# Side-chain swaps in a minibinder against a Streptomyces SCP2 protein

Target, an SCP2 sterol-binding domain-containing protein from Streptomyces: MSTQAEQVTELIELVESVPAKSLEATVAGRPGGLDAALTLIFDLLVSEFNPEKAKGQKGVFQFDIASAEGQKLHYVHVEGGTCRTDKGLHESPDITIGIKFPDMLAMGVGKLPGAKAFLTGKLKLRGSPLMGTKLGEWFDHPEV

Starting design, a 69-residue minibinder: DEEEELSFTERQLERLREAFERKAERLDPELAELLEEMYETAVDIVEESDDEEEIERTVENFAAVIEQL

Computed backbone of the complex, before any changes:
């Protein structure tokens, strides 16, 4: 029974050591598979939210994560200095972010900053590109 | 010295700098800080990448941010 920190460390190590083309299959073979990894990533993202950087701004980030198992839907809702996440499709997202599972994993563990993911075209955006950059701004990602 | 003949990477860095500087002077300080952070990230990508398509995409996506501001 691993702590969240231990589980994140394991994911970081996989992102660093497993080729991107093999990363999804490797994670799928672990306990809980892709779904467990995504739950951990979104819980981690929420725990890294910095309300001082968000300065009371609001944003609903819809994630549409492509995988071999199909589409994985999660959203992150920032409002009133708080941040929450849930599975599914939000009714009125400010931005929809399409991303492949390996890139989502890299971004979620802090190996791929959101601004870099956007600038290099790993994100398929519907909505304002400016909203996409806030994933790097409102959240304190550890550097590794 | 071949000062007049910029490399591909140098040309892209100049494009980023000119776009950033022109827009930043027209922004509130808060938005200028956001744009500056994006600019610095874009510069790092262009300086570190060996992939011209990635570099071009980065410059294009940075320009798209400027249009939103």
């Amino acid at each position: 029974m691993s702590t969240q920190a231990e589980q994140v460390t394991e994911l970081i190590e996989l992102v660093e050591s497993v080729p991107a083309k093999s990363l999804e299959a490797t994670v799928a073979g672990r306990p809980g598979g892709l779904d467990a990894a995504l739950t951990l990533i979104f819980d981690l993202l929420v725990s890294e939210f910095n309300p001082e950087k968000a300065k009371g701004q609001k944003g609903v980030f819809q994630f549409d994560i492509a995988s071999a198992e199909g589409q994985k839907l999660h959203y992150v809702h920032v409002e009133g200095g708080t941040c929450r996440t849930d599975k599914g499709l939000h009714e009125s997202p400010d931005i929809t972010i399409g991303i492949k599972f390996p890139d989502m994993l890299a971004m979620g563990v802090g190996k791929l900053p959101g601004a870099k993911a956007f600038l290099t075209g790993k994100l398929k955006l519907r909505g304002s590109p400016l909203m996409g950059t806030k994933l790097g701004e409102w959240f304190d990602h550890p550097e590794v | 010295d071949e000062e007049e003949e910029l490399s591909f990477t140098e040309r892209q860095l100049e494009r980023l700098r000119e776009a950033f500087e022109r827009k930043a002077e027209r922004l509130d300080p808060e938005l200028a800080e956001l744009l500056e952070e994006m600019y610095e990230t874009a510069v790092d990508i262009v300086e570190e990448s060996d992939d011209e398509e990635e570099i071009e995409r980065t410059v294009e996506n940075f320009a798209a941010v400027i249009e939103q501001l």

The site on the target was largely helical. One stretch comprised Ala115, Lys116, Phe118, Leu119 and Thr120, followed by Gly121 in a loop, and another comprised Pro129, Leu130, Thr133 and Glu137. The binder faced it with its second and third helices.

All structures and binding effects here are a prediction model's plausible guesses, and none was measured. Each mutant was made from the baseline, the best design up to that point, and compared with it.

## Beside the target's Phe118 and Ala115

The first mutant was Val65→Phe, in the binder's third helix, where valine touched only the target's Phe118. Predicted affinity rose, and this became the baseline. The ring kept Phe118 and reached Pro129 and Thr133, while binder Met38 gained contact with Ala115. The larger hydrophobic side chain probably covered surface that valine could not reach.

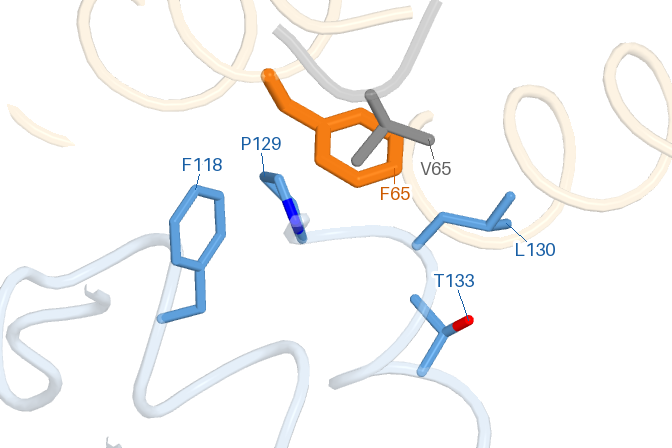
Val65→Phe beside Phe118, Pro129, Leu130 and Thr133, with the old side chain gray, the new one orange and target residues blue. Here and below, any dashes link polar atoms that lie close in one sampled model; the discussion ignores those that don't recur across predictions.

Thr41→Ser changed a second-helix residue that rested against the target's Ala115 and Leu119. The swap was predicted to be harmless but no help, and was not kept. Serine only grazed those residues and binder Phe65 lost Thr133, but binder Ala42 now met Leu119. Threonine's methyl group seemed dispensable.

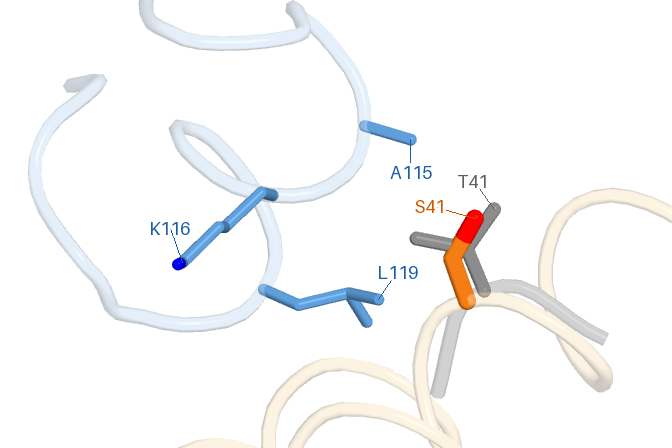
Thr41→Ser near the target's Ala115, Lys116 and Leu119.

## The edge at the target's Thr120

Arg57→Ala shortened a third-helix side chain that lay against the target's Thr120. Predicted affinity held steady, so the baseline stood. Alanine lost Thr120 and only brushed Leu119, suggesting that the arginine contact was worth little.

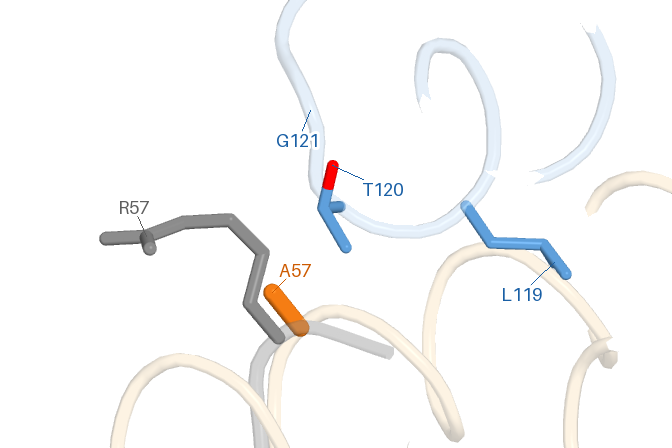
Arg57→Ala near the target's Leu119, Thr120 and Gly121.

Arg57→Lys put a different positive side chain at the same Thr120 contact. Predicted binding was essentially unchanged, and arginine stayed. Lysine touched both Thr120 and Gly121, but neither offered it an opposite charge.

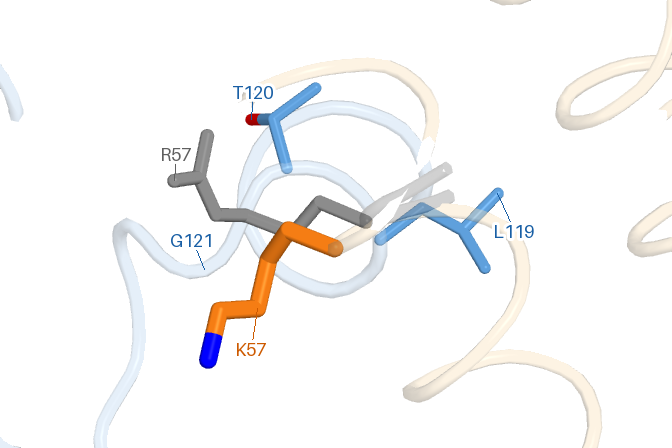
Arg57→Lys near the target's Leu119, Thr120 and Gly121.

## The Phe118–Pro129 patch and its surroundings

Phe65→Asn replaced the ring lying across the target's Phe118, Pro129 and Thr133. It was predicted to weaken binding greatly and was dropped. Asparagine retained only Phe118. Binder Ile45 also lost Thr120, and binder Asn61 lost its hydrogen bond to the Phe118 backbone. A short, polar amide was probably poor cover for this mostly nonpolar patch.

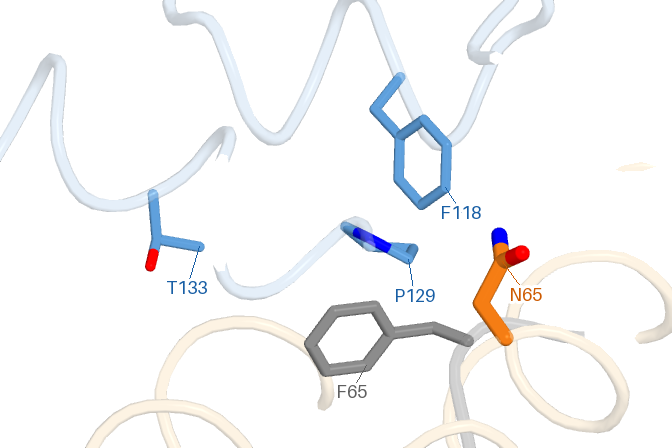
Phe65→Asn beside the target's Phe118, Pro129 and Thr133.

The next mutant was Glu30→Gln + Ala42→Glu + Phe65→Ala. In the second helix, Glu30 had no consistent partner in this baseline and Ala42 skimmed the target's Leu119, while Phe65 spanned Phe118, Pro129 and Thr133. The combination was predicted to be very harmful and was discarded. The binder could not be placed reliably, so new contacts could not be read. Removing the ring and putting a charge beside Leu119 were both plausible causes, but neither was isolated.

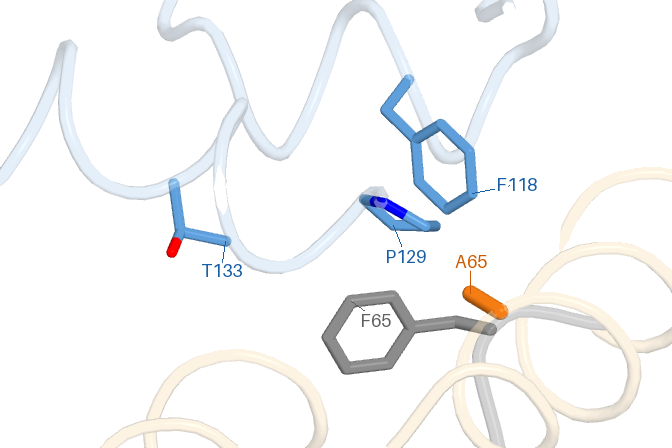
Phe65→Ala, laid onto the earlier design's pose, beside the target's Phe118, Pro129 and Thr133.

## Along both binder helices

Leu34→Ile + Thr58→Val + Gln68→Ser changed one residue in the second helix and two in the third. Leu34 had touched the target's Thr133, Thr58 its Leu119, and Gln68 its Pro129. Together the swaps were predicted to strengthen binding, and all three entered the baseline.

Ile34 added Leu130, Val58 added Thr120, and Ser68 kept Pro129. Binder Ala42 also settled against Leu119. Valine has a methyl where threonine has a hydroxyl, which may have suited the nonpolar Leu119, and isoleucine's branching may have fitted Leu130. No single swap could be credited.

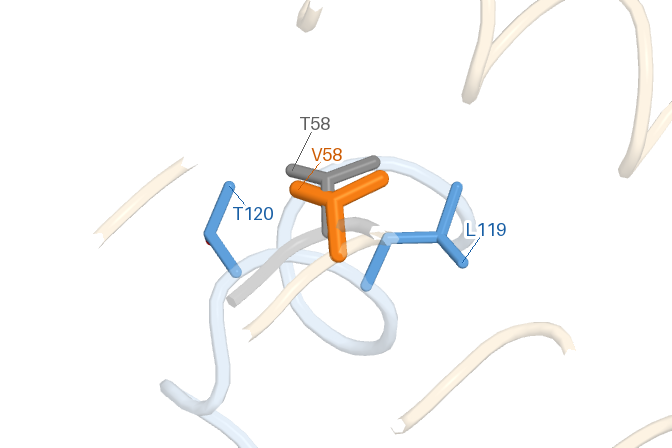
Thr58→Val beside the target's Leu119 and Thr120.

Ile34→Gly removed the side chain touching the target's Leu130 and Thr133. Predicted affinity fell, and isoleucine was retained. Glycine made only a glancing contact with Glu137. Farther away, binder Ile45 and Glu54 lost Thr120, and Arg57 lost Gly121. Lost nonpolar contact and glycine's tendency to loosen helices could both have contributed.

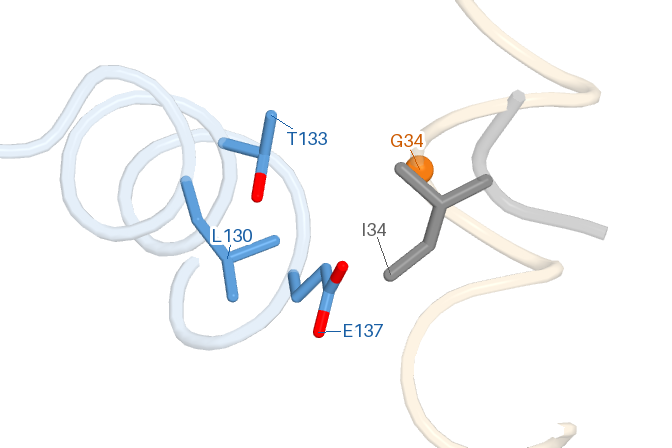
Ile34→Gly near the target's Leu130, Thr133 and Glu137.

Glu30→Lys + Phe62→Leu + Phe65→Tyr followed. Glu30 now sat near the target's like-charged Glu137, Phe62 in the third helix grazed Leu119, and Phe65 covered Phe118, Pro129 and Thr133. This mutant was predicted to be harmful and was set aside. Lys30 hardly reached Glu137, Leu62 made fuller contact with Leu119, and Tyr65 lost Thr133. Reversing the charge produced no salt bridge, and this mutant alone could not show which swap was costly.

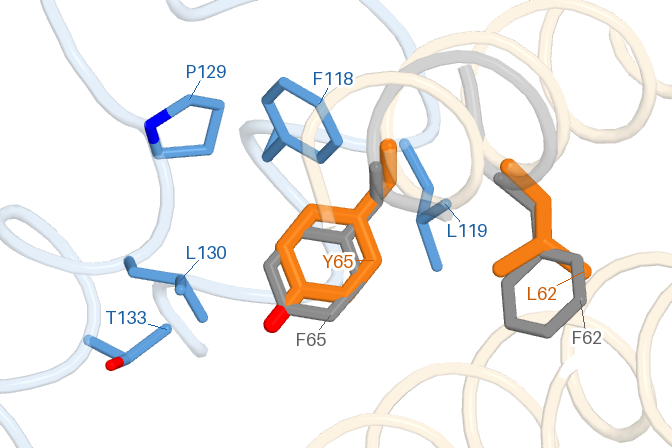
Phe65→Tyr + Phe62→Leu beside the target's Phe118, Leu119, Pro129, Leu130 and Thr133.

## Around the target's Leu119 and Glu137

Ala42→Phe enlarged a residue nestled against the target's Leu119. The swap was predicted to weaken binding, so alanine remained. Despite its size, the ring made only slight contact with Leu119. Binder Phe62 gained Leu119 and Ile34 gained Glu137, while Glu54 lost Thr120. The space was probably too tight for a ring, forcing its neighbors to adjust.

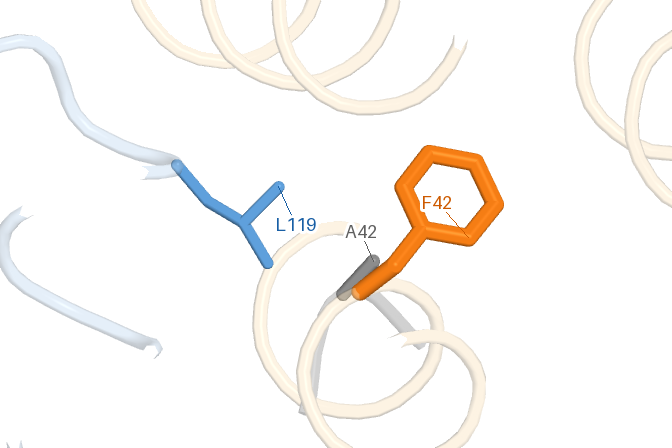
Ala42→Phe beside the target's Leu119.

Glu30→His removed the negative charge near the target's Glu137. The predicted effect was neutral, and the swap was not adopted. Histidine formed a hydrogen bond to Glu137, while binder Arg57 lost Gly121. A polar bond at the rim may have gained little because water could satisfy the same groups.

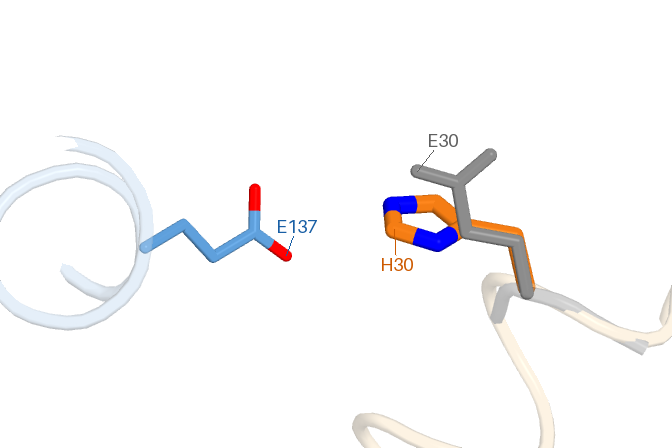
Glu30→His beside the target's Glu137.

## From the target's Leu130 across to Thr120

Phe65→Gln exchanged the ring on the target's Phe118, Pro129 and Thr133 for a flexible amide. Predicted affinity dropped sharply, and the baseline was unchanged. Only the Phe118 contact survived at this position. Binder Leu31 and Ile34 also lost Leu130, and Met38 lost Ala115. Though longer than asparagine, glutamine apparently could not replace a broad nonpolar face either.

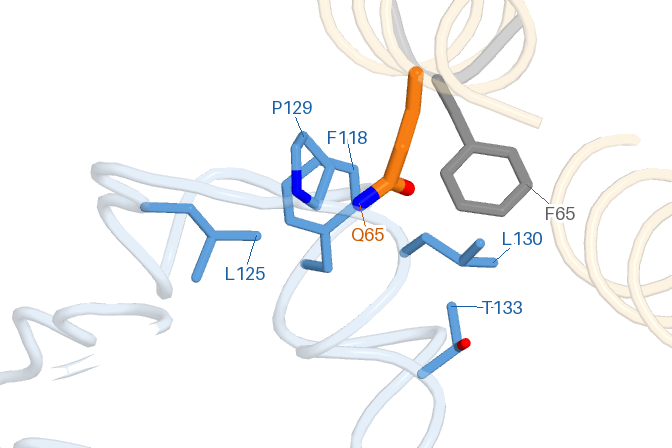
Phe65→Gln beside the target's Phe118, Leu125, Pro129, Leu130 and Thr133.

In Ser7→Ala + Leu31→Ile + Glu37→Asp, only Leu31, in the second helix, had a regular partner, the target's Leu130. Ser7 lay in a loop and Glu37 in the second helix. The set was predicted to be harmless, without benefit, and was not carried forward. Ile31 drew back to a faint contact with Leu130, Ala7 and Asp37 stayed unengaged, and binder Ile34 gained Glu137. Close contact from position 31 did not appear essential.

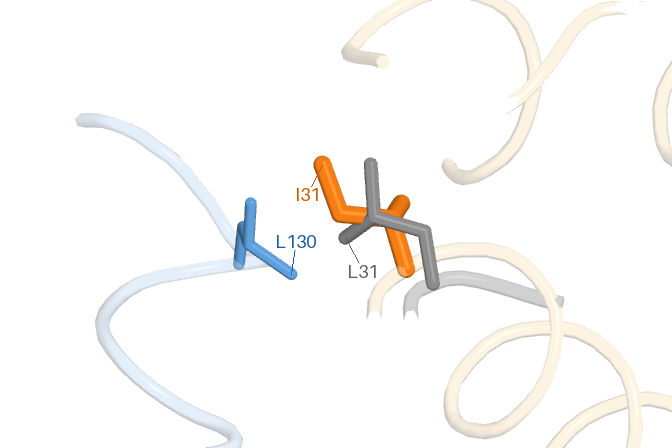
Leu31→Ile beside the target's Leu130.

Arg57→Ile put a branched hydrophobic residue where arginine touched the target's Thr120 and Gly121. It made little difference to predicted binding, and arginine stayed. Isoleucine kept only Thr120, which binder Glu54 lost. As with alanine and lysine, the result suggested a peripheral position with little preference.

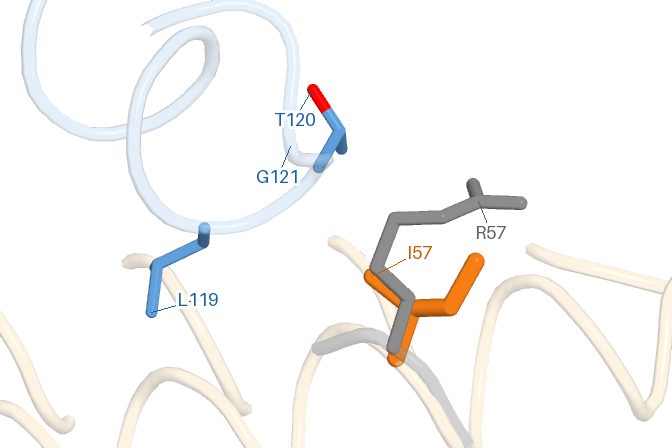
Arg57→Ile near the target's Leu119, Thr120 and Gly121.

## Around the target's Thr133

Phe65→Tyr, this time alone, added a hydroxyl to the ring contacting the target's Phe118, Pro129 and Thr133. It was predicted to be harmful and was not kept. Tyrosine held Phe118 and Pro129 but lost Thr133, and binder Ile34 lost Leu130. The hydroxyl may have been hard to accommodate, displacing the ring. This swap could also account for the decline in the earlier triple mutant containing it.

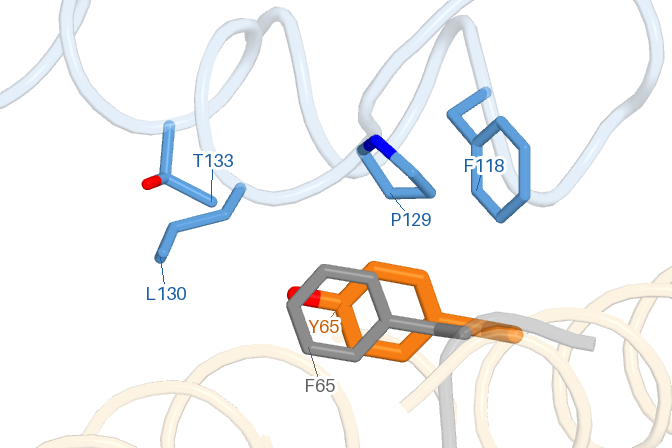
Phe65→Tyr beside the target's Phe118, Pro129, Leu130 and Thr133.

Ile34→Lys introduced a charge where isoleucine met the target's Leu130 and Thr133. Predicted affinity stayed about level, and the baseline stood. Lysine kept Leu130, lost Thr133 and formed a salt bridge with Glu137, but came close to the target's positive Lys134. Binder Thr41 lost Lys116, Arg57 lost Gly121, and Val58 lost Thr120. Unlike glycine, lysine could supply nonpolar contact through its carbon chain, while repulsion and lost contacts may have offset the salt bridge.

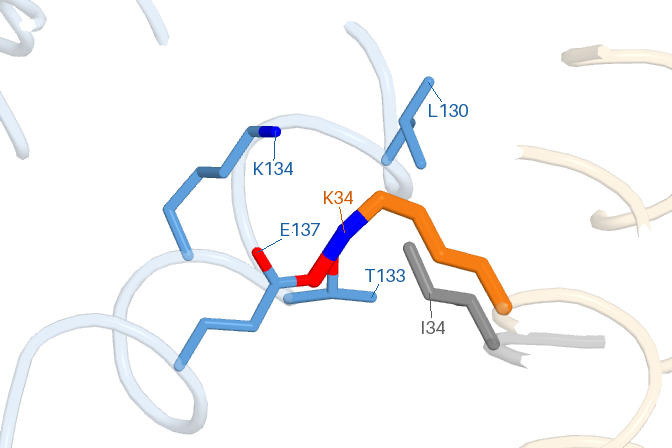
Ile34→Lys beside the target's Leu130, Thr133, Lys134 and Glu137.

## The whole interface

The best design carried Leu34→Ile + Thr58→Val + Val65→Phe + Gln68→Ser. It was predicted to bind far more strongly than the starting design, with a confidently modelled interface.

Final design: DEEEELSFTERQLERLREAFERKAERLDPELAEILEEMYETAVDIVEESDDEEEIERVVENFAAFIESL

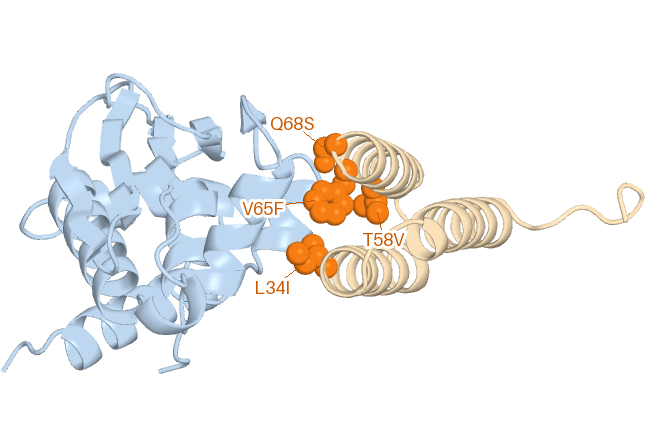
The final complex, with the target pale blue, the binder pale orange and the side chains that differ from the start as orange spheres.

The predictions favored broad nonpolar cover of the target's Phe118, Leu119, Pro129 and Leu130. Binder position 65 showed the clearest preference: phenylalanine, reaching across Phe118, Pro129 and Thr133, outperformed valine and tyrosine, and the amides fared far worse. Position 34 needed a side chain able to reach Leu130, whether isoleucine or lysine. Beside Leu119, the favored design had a small alanine at 42 and a valine at 58, though valine was only tested alongside other swaps.

Binder Met38, Ile45 and Leu69 supplied further nonpolar contact, and Asn61 hydrogen-bonded to the backbone of the target's Phe118 and Leu119, but none of these was varied. Position 57 tolerated varied chemistry and position 41 accepted serine, while new polar bonds to the target's Glu137 brought no net predicted gain. The predictions argued against polar groups at 65, glycine at 34 and a bulky ring at 42.